# Designing a nanobody against a GFA family protein

Our target is a GFA family protein from an unclassified Hyphomicrobium: MADAFASGGCLCGEVTFTAAAPPIVMSQCHCTDCQRVSGGGHLSVARFKRDDIAIKGQPKTHAIRADSGNVITRHFCPTCGSRLFSETTGRPGIIGVMAGAFDDNSWFQPEMIIFKRSQPLWDITTCDVPGYQTLPPPI

Our starting nanobody, numbered sequentially along its chain, is: QVQLQESGGGLVQPGGSLRLSCAASGSISRLNMMGWYRQPPGKQREWVATITRSGRLIYADSVKGRFAISRDNAKNTVYLQMNDLKPEDTAVYYCNALRLGVSSWGQGTQVTVSS

Predicted complex (target, then binder):
Amino acid sequence: MADAFASGGCLCGEVTFTAAAPPIVMSQCHCTDCQRVSGGGHLSVARFKRDDIAIKGQPKTHAIRADSGNVITRHFCPTCGSRLFSETTGRPGIIGVMAGAFDDNSWFQPEMIIFKRSQPLWDITTCDVPGYQTLPPPI
Amino acid sequence: QVQLQESGGGLVQPGGSLRLSCAASGSISRLNMMGWYRQPPGKQREWVATITRSGRLIYADSVKGRFAISRDNAKNTVYLQMNDLKPEDTAVYYCNALRLGVSSWGQGTQVTVSS
């Protein structure tokens, strides 16, 4: 595999991907949708330019309209159920990749933790990064 | 917002070496990722090397073993040591920093490897 920053895939191996360049943002989210999607107390996501991610295999999708009016599309392996990617119409050209889907995720370091108001008491995070009750201020 | 300024580019013969520097306007010790990209003539910008906050070093396969990224937090500077340079390394080299979801880019420094 030439010139890949990282690679990964689902549990069963039927869906794989490579990232040609580093992520543009890394975060953790504790909102209740992210808890349901991850099956834990938060979702850990690295976001990339869509053009940097090459996908092999046929992930299935599920799309939901968020309160903002944006459509959030989540991608998962239809065979093993692994959650892999997310996209939103609110960030065109950007794809989120679940941190747990990478073969080696030792580079993953969240820059922010969002929706802390929904963080369960049992879900303790140790990252020394800005935390927000909902979302960070616009940049 | 972090401002970045590259230096150290120039003309070098094949097999030669150059060291690029990227000076930042503020502290770099807490930035999750800094790195180098390059844009060869007539091609799209491509990733070269990354250093993470924890000090992990990650390289594109085309430069592994020849290039070394490093940083000096006291000087707020990231370096790219480029050895065994080849004509295909000719490009404008850009420094990049990621802070709170915002990428900052320098203006670039030209590296030319004559053949």
């Amino acid at each position: 595999m030439a010139d890949a920053f990282a690679s990964g895939g689902c549990l069963c191996g039927e869906v794989t991907f490579t990232a040609a360049a580093p992520p543009i943002v890394m975060s953790q989210c504790h909102c209740t949708d992210c808890q349901r999607v991850s099956g834990g107390g938060h979702l850990s996501v690295a976001r990339f330019k869509r053009d940097d991610i090459a996908i092999k295999g046929q992930p299935k999708t599920h799309a939901i309209r968020a309160d903002s009016g944006n459509v959030i599309t989540r991608h998962f392996c239809p065979t093993c159920g692994s959650r892999l990617f997310s996209e939103t119409t609110g960030r065109p050209g950007i794809i989120g990749v679940m941190a747990g889907a990478f073969d080696d995720n030792s580079w993953f370091q969240p820059e922010m933790i969002i929706f802390k108001r929904s963080q369960p008491l049992w879900d303790i995070t140790t990252c020394d990064v800005p935390g927000y009750q909902t979302l960070p201020p616009p940049i | 917002q972090v401002q970045l300024q590259e230096s150290g580019g120039g003309l070098v013969q094949p097999g030669g070496s150059l060291r690029l520097s990227c000076a930042a306007s503020g502290s770099i010790s807490r930035l999750n990722m800094m790195g180098w990209y390059r844009q060869p003539p007539g091609k799209q910008r491509e990733w070269v090397a990354t250093i993470t906050r924890s000090g992990r070093l990650i390289y594109a396969d085309s430069v592994k073993g020849r290039f070394a990224i490093s940083r000096d937090n006291a000087k707020n500077t990231v370096y790219l040591q480029m050895n065994d340079l080849k004509p295909e390394d000719t490009a404008v080299y850009y420094c990049n920093a990621l802070r709170l979801g915002v990428s900052s880019w320098g203006q670039g420094t030209q590296v030319t490897v004559s053949s």

Every structure and binding outcome we discuss comes from prediction, and none has been measured.

## Round 1

We begin in the binder's CDR3 loop, changing leucine 100 to methionine. The leucine's backbone hydrogen-bonds to target Glu111.

The swap is predicted to be tolerated, with no gain, so the starting sequence remains our working design. Methionine keeps the bond and reaches target Met112, while binder Leu98 loses contact with Glu111. Perhaps those changes cancel.

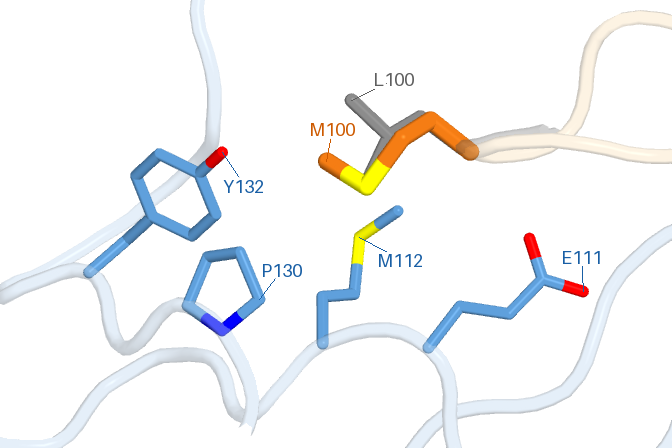
Leucine 100 (gray) to methionine (orange), with target residues including Glu111 and Met112 in blue. The close-ups each come from a single predicted structure, whose polar contacts are dashed; the description keeps to bonds found in a majority of the models.

## Round 2

Next door, we change glycine 101 to histidine. This glycine also bonds to target Glu111 through its backbone.

Predicted affinity decreases, and we keep glycine. The variant cannot be placed reliably on the target, so we can only suspect that the loop needs glycine's small size or flexibility.

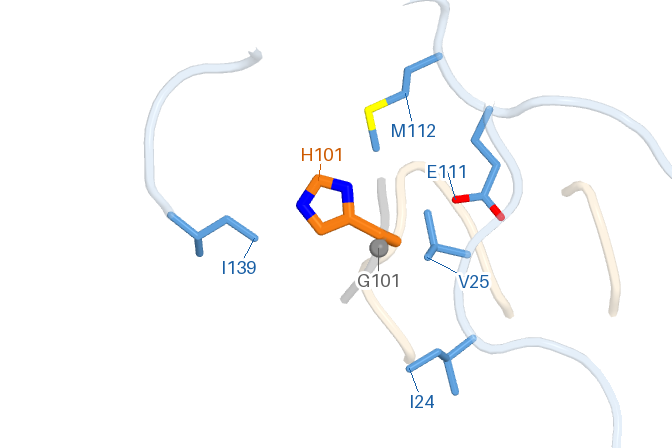
Glycine 101 to histidine, with target Ile24, Val25 and Glu111.

## Round 3

Still in CDR3, consider leucine 98 to tryptophan. The leucine rests against target Ile24 and Glu111.

This is predicted to be severely damaging, so leucine stays. No trustworthy binding arrangement emerges; the bulky indole may simply not fit.

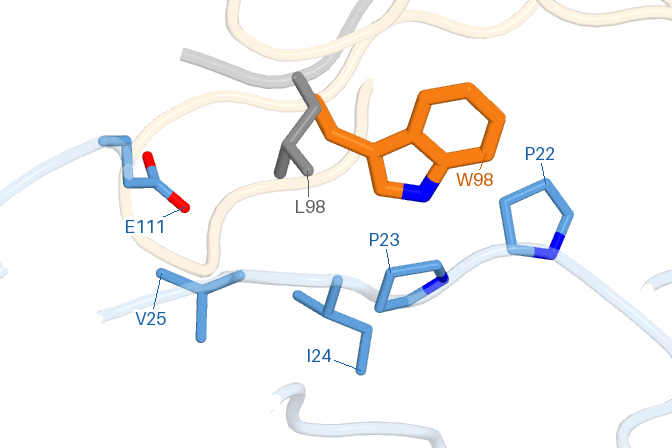
Leucine 98 to tryptophan, with target Ile24 and Glu111.

## Round 4

Now we take two swaps together: arginine 30 to lysine in CDR1, and threonine 50 to aspartate in CDR2. The arginine forms a salt bridge with target Asp128 and hydrogen-bonds to its backbone. The threonine grazes target Pro22.

Predicted affinity decreases sharply, and we discard both. The modelled complex is uncertain. Lysine may not reproduce arginine's bonds, or aspartate may bury a charge against a nonpolar surface, but we cannot separate the two.

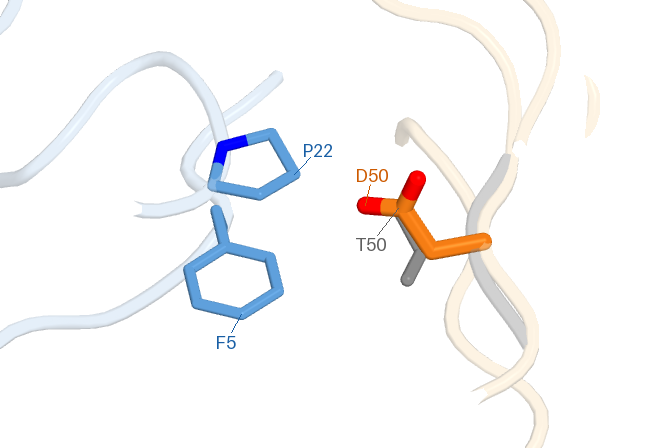
Threonine 50 to aspartate, overlaid on the earlier design's pose, with target Phe5 and Pro22.

## Round 5

What about serine 103 to glutamate? This CDR3 serine makes no consistent contact with the target.

Predicted affinity increases, and Glu103 enters the working design. It forms a salt bridge with target Lys49, the likely source of the gain, since glutamate has the charge and reach that serine lacks.

Other contacts shift too. Binder Asn32 gains a hydrogen bond to target Glu111, and binder Met33 and Tyr37 meet target Pro22 and Ala21, respectively. Meanwhile, binder Arg53 eases off target Gln109, and binder Leu98 and Gly101 lose their contacts with target Glu111.

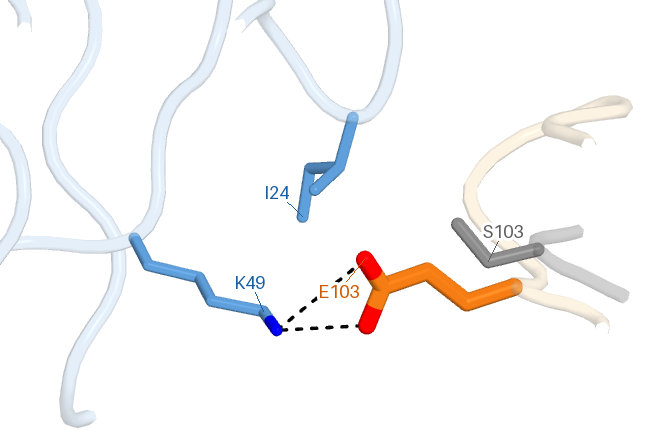
Serine 103 to glutamate, with target Ile24 and Lys49.

## Round 6

Over in CDR1, we change methionine 33 to phenylalanine. The methionine lies against target Pro22, Pro23 and Met26.

The swap is predicted to be damaging, and we keep methionine. Phenylalanine touches the same residues, so the contacts don't explain the result. Possibly a flexible chain follows this surface better than a rigid ring.

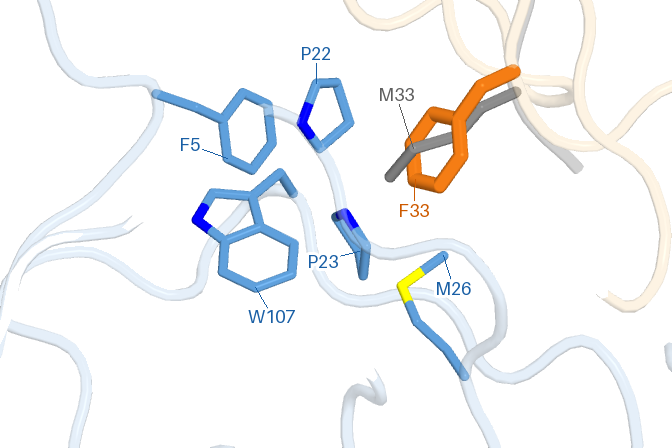
Methionine 33 to phenylalanine, with target Pro22, Pro23 and Met26.

## Round 7

Back in CDR3, we try leucine 98 to isoleucine. At this stage the leucine's partner is target Ile24.

This one is predicted to be advantageous, and we carry Ile98 forward. Its partner is unchanged, so the reason isn't evident from the contacts. Isoleucine's different branching may improve the fit without adding tryptophan's bulk.

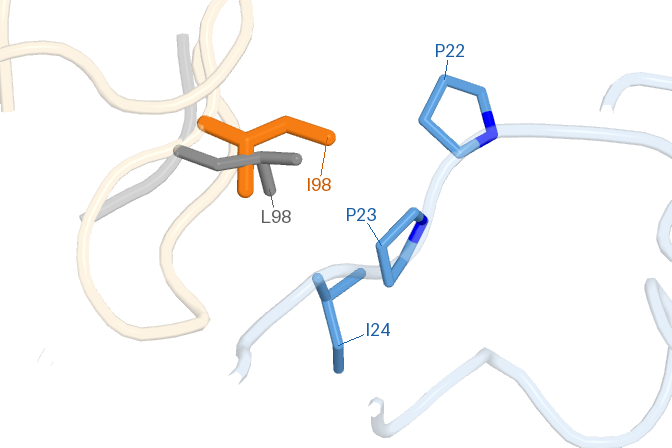
Leucine 98 to isoleucine, with target Pro22, Pro23 and Ile24.

## Round 8

Next comes serine 54 to glycine, in CDR2. The serine hydrogen-bonds to target Gln109.

Predicted affinity holds about steady, and the working design keeps serine. Glycine bonds to the same glutamine through its backbone, which suggests the hydroxyl is dispensable.

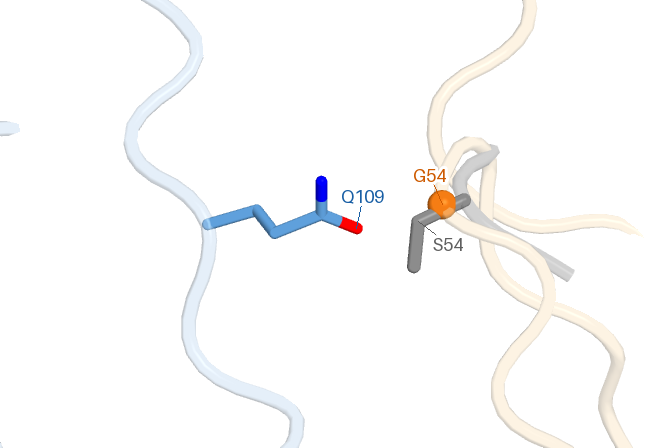
Serine 54 to glycine, with target Gln109.

## Round 9

Now take threonine 50 to leucine. In the current working design, the threonine nestles against target Phe5 and Pro22.

We see a large decrease in predicted affinity, so threonine stays. There is no dependable structure to inspect. Leucine's chemistry should suit these nonpolar partners, so its size is the likelier problem.

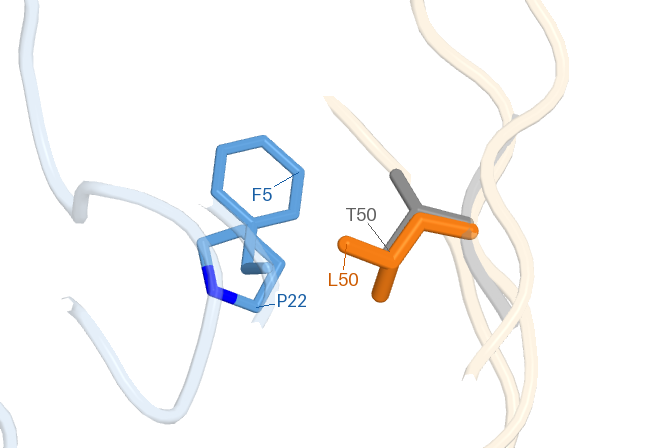
Threonine 50 to leucine, overlaid on the earlier design's pose, with target Phe5 and Pro22.

## Round 10

Suppose we change methionine 33 to alanine, shortening the side chain that covers target Pro22, Pro23 and Met26.

That is predicted to be highly damaging, and we drop it. The binder's placement becomes uncertain, plausibly because a methyl group cannot cover this hydrophobic patch.

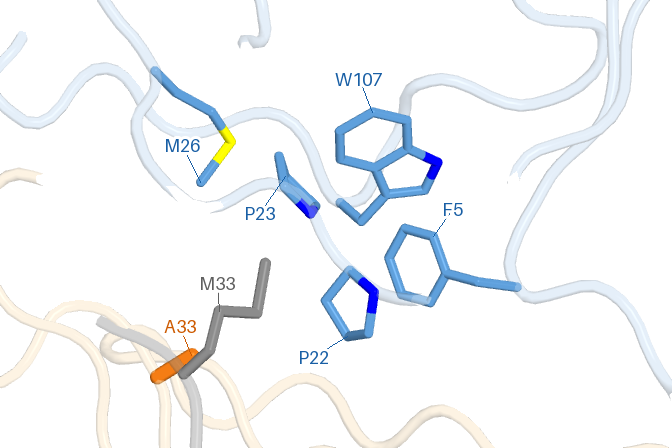
Methionine 33 to alanine, with target Pro22, Pro23 and Met26.

## Round 11

We turn to CDR2 for arginine 53 to isoleucine. The arginine only brushes target Gln109, Pro110 and Val129.

Predicted affinity decreases, so we retain arginine. Isoleucine actually sits more firmly against target Gln109, leaving the loss unexplained by contacts. This partly polar spot may prefer a flexible, hydrophilic residue.

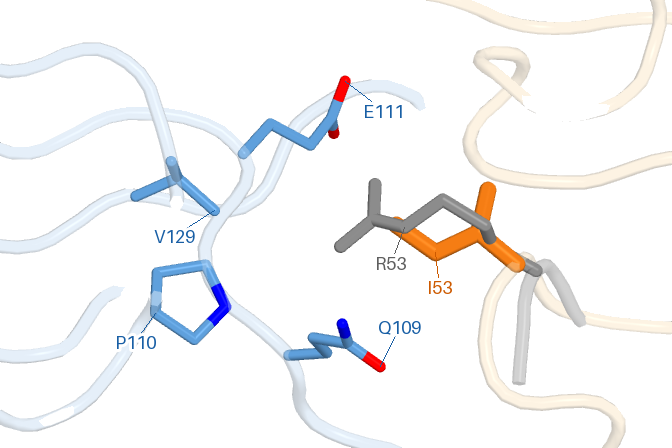
Arginine 53 to isoleucine, with target Gln109, Pro110 and Val129.

## Round 12

Here we have a pair: threonine 52 to isoleucine in CDR2, and leucine 100 to valine in CDR3. The threonine lightly touches target Gln109. The leucine leans on target Glu111 and bonds to it through its own backbone.

Together they are predicted to be damaging, and neither is kept. Ile52 meets target Trp107, while Val100 keeps the backbone bond and shifts its packing to target Met112 and Ile139. Binder Asn32 loses its hydrogen bond to target Glu111. That may contribute, but we cannot blame either swap alone.

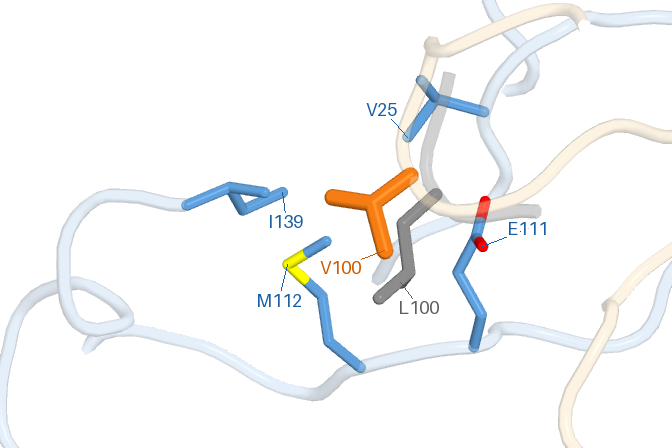
Leucine 100 to valine, with target Glu111, Met112 and Ile139.

## Round 13

Another pair follows: methionine 34 to leucine in CDR1, and arginine 56 to isoleucine in CDR2. The methionine has no lasting target contact. The arginine lies against target Ser106 and Trp107, hydrogen-bonding to that serine's side chain and backbone.

Predicted affinity increases, and both swaps join the working design. Yet Leu34 makes no regular contact, Ile56 merely skims target Ser106, and binder Asn32 again loses its bond to target Glu111. The contacts don't account for the gain. Better internal packing or a lower cost of shedding water might, but neither swap is tested alone.

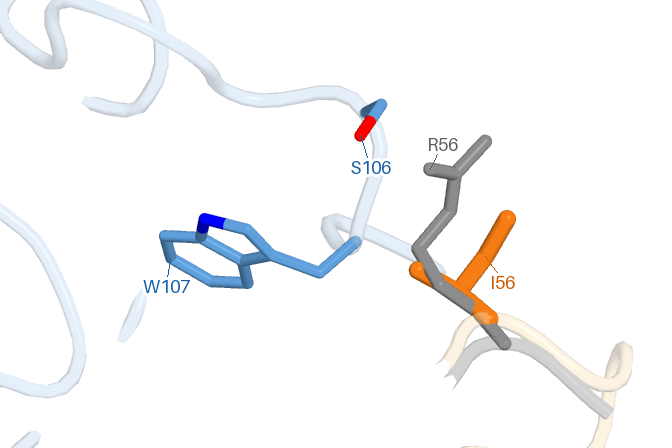
Arginine 56 to isoleucine, with target Ser106 and Trp107.

## Round 14

On this new background, we repeat methionine 33 to phenylalanine. The methionine still contacts target Pro22, Pro23 and Met26.

Once more, predicted affinity decreases and methionine stays. The ring keeps the same partners, again suggesting a problem of shape.

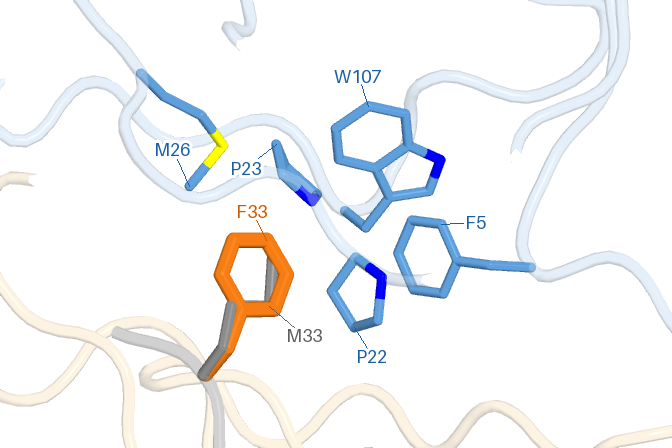
Methionine 33 to phenylalanine, with target Pro22, Pro23 and Met26.

## Round 15

Against that same patch, what happens with methionine 33 to tyrosine?

Predicted affinity decreases steeply, and we set the swap aside. Tyrosine retains methionine's partners, but binder Thr50 loses contact with target Phe5. The hydroxyl may add an awkward polar group to an already ill-fitting ring.

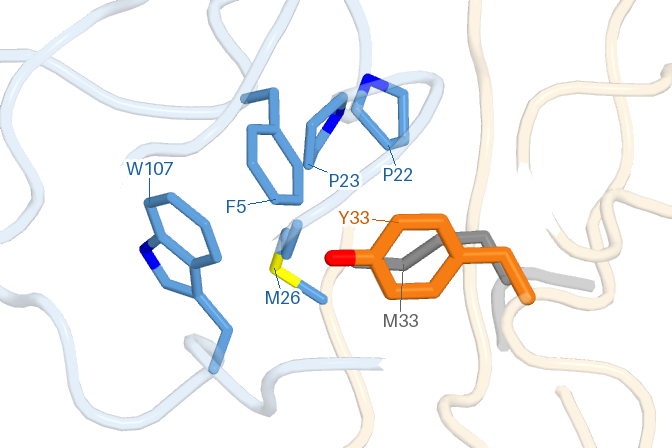
Methionine 33 to tyrosine, with target Phe5, Pro22, Pro23 and Met26.

## Round 16

Now consider serine 54 to proline. By this point, the serine makes only glancing contact with target Gln109.

Proline is predicted to be tolerated, without a clear benefit, so serine remains. The ring settles against that glutamine but, as with glycine, the residue's identity seems to matter little.

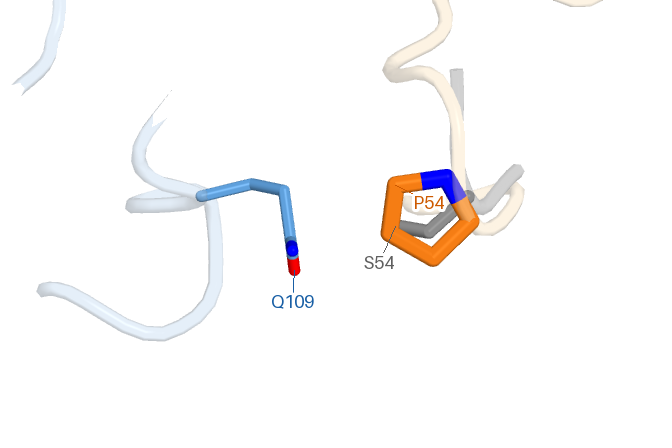
Serine 54 to proline, with target Gln109.

## What this target wants from a binder

Our best design carries Leu34, Ile56, Ile98 and Glu103, and its predicted affinity is far above that of the start. Here is its sequence: QVQLQESGGGLVQPGGSLRLSCAASGSISRLNMLGWYRQPPGKQREWVATITRSGILIYADSVKGRFAISRDNAKNTVYLQMNDLKPEDTAVYYCNAIRLGVESWGQGTQVTVSS

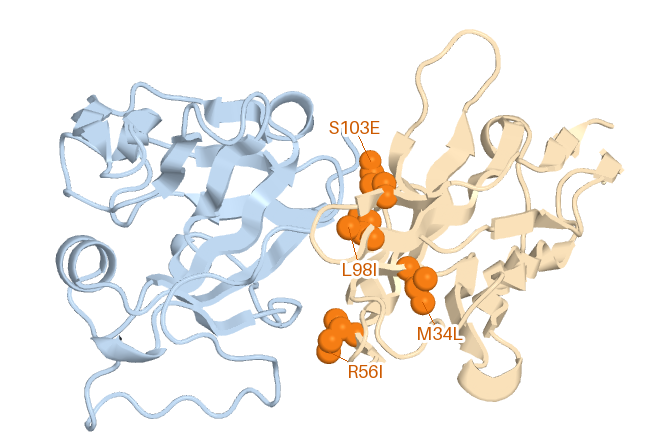
The final complex, with the target pale blue, the binder pale orange and side chains that differ from the start as orange spheres.

The interface is confidently predicted, and much of it is nonpolar. Binder Met33, Tyr37, Trp47, Thr50, Ile58 and Ile98 cover target Phe5, Ala21 through Ile24, Met26 and Trp107. Hydrogen bonds link binder Asp61 and Ser62 to target Asp3, and binder Asn32, Leu100 and Gly101 to target Gln109, Glu111 and Ile24, respectively. We have not tested the framework contacts.

So what do the predictions favor? On the binder, they favor flexible methionine at 33, compact threonine at 50, isoleucine at 98, glycine at 101, and glutamate at 103 to pair with target Lys49. They prefer arginine to isoleucine at 53, support Leu34 and Ile56 as a pair, and leave some freedom at 54 and for methionine at 100. They steer us away from rings or alanine at 33, and from extra bulk at 50, 98 and 101.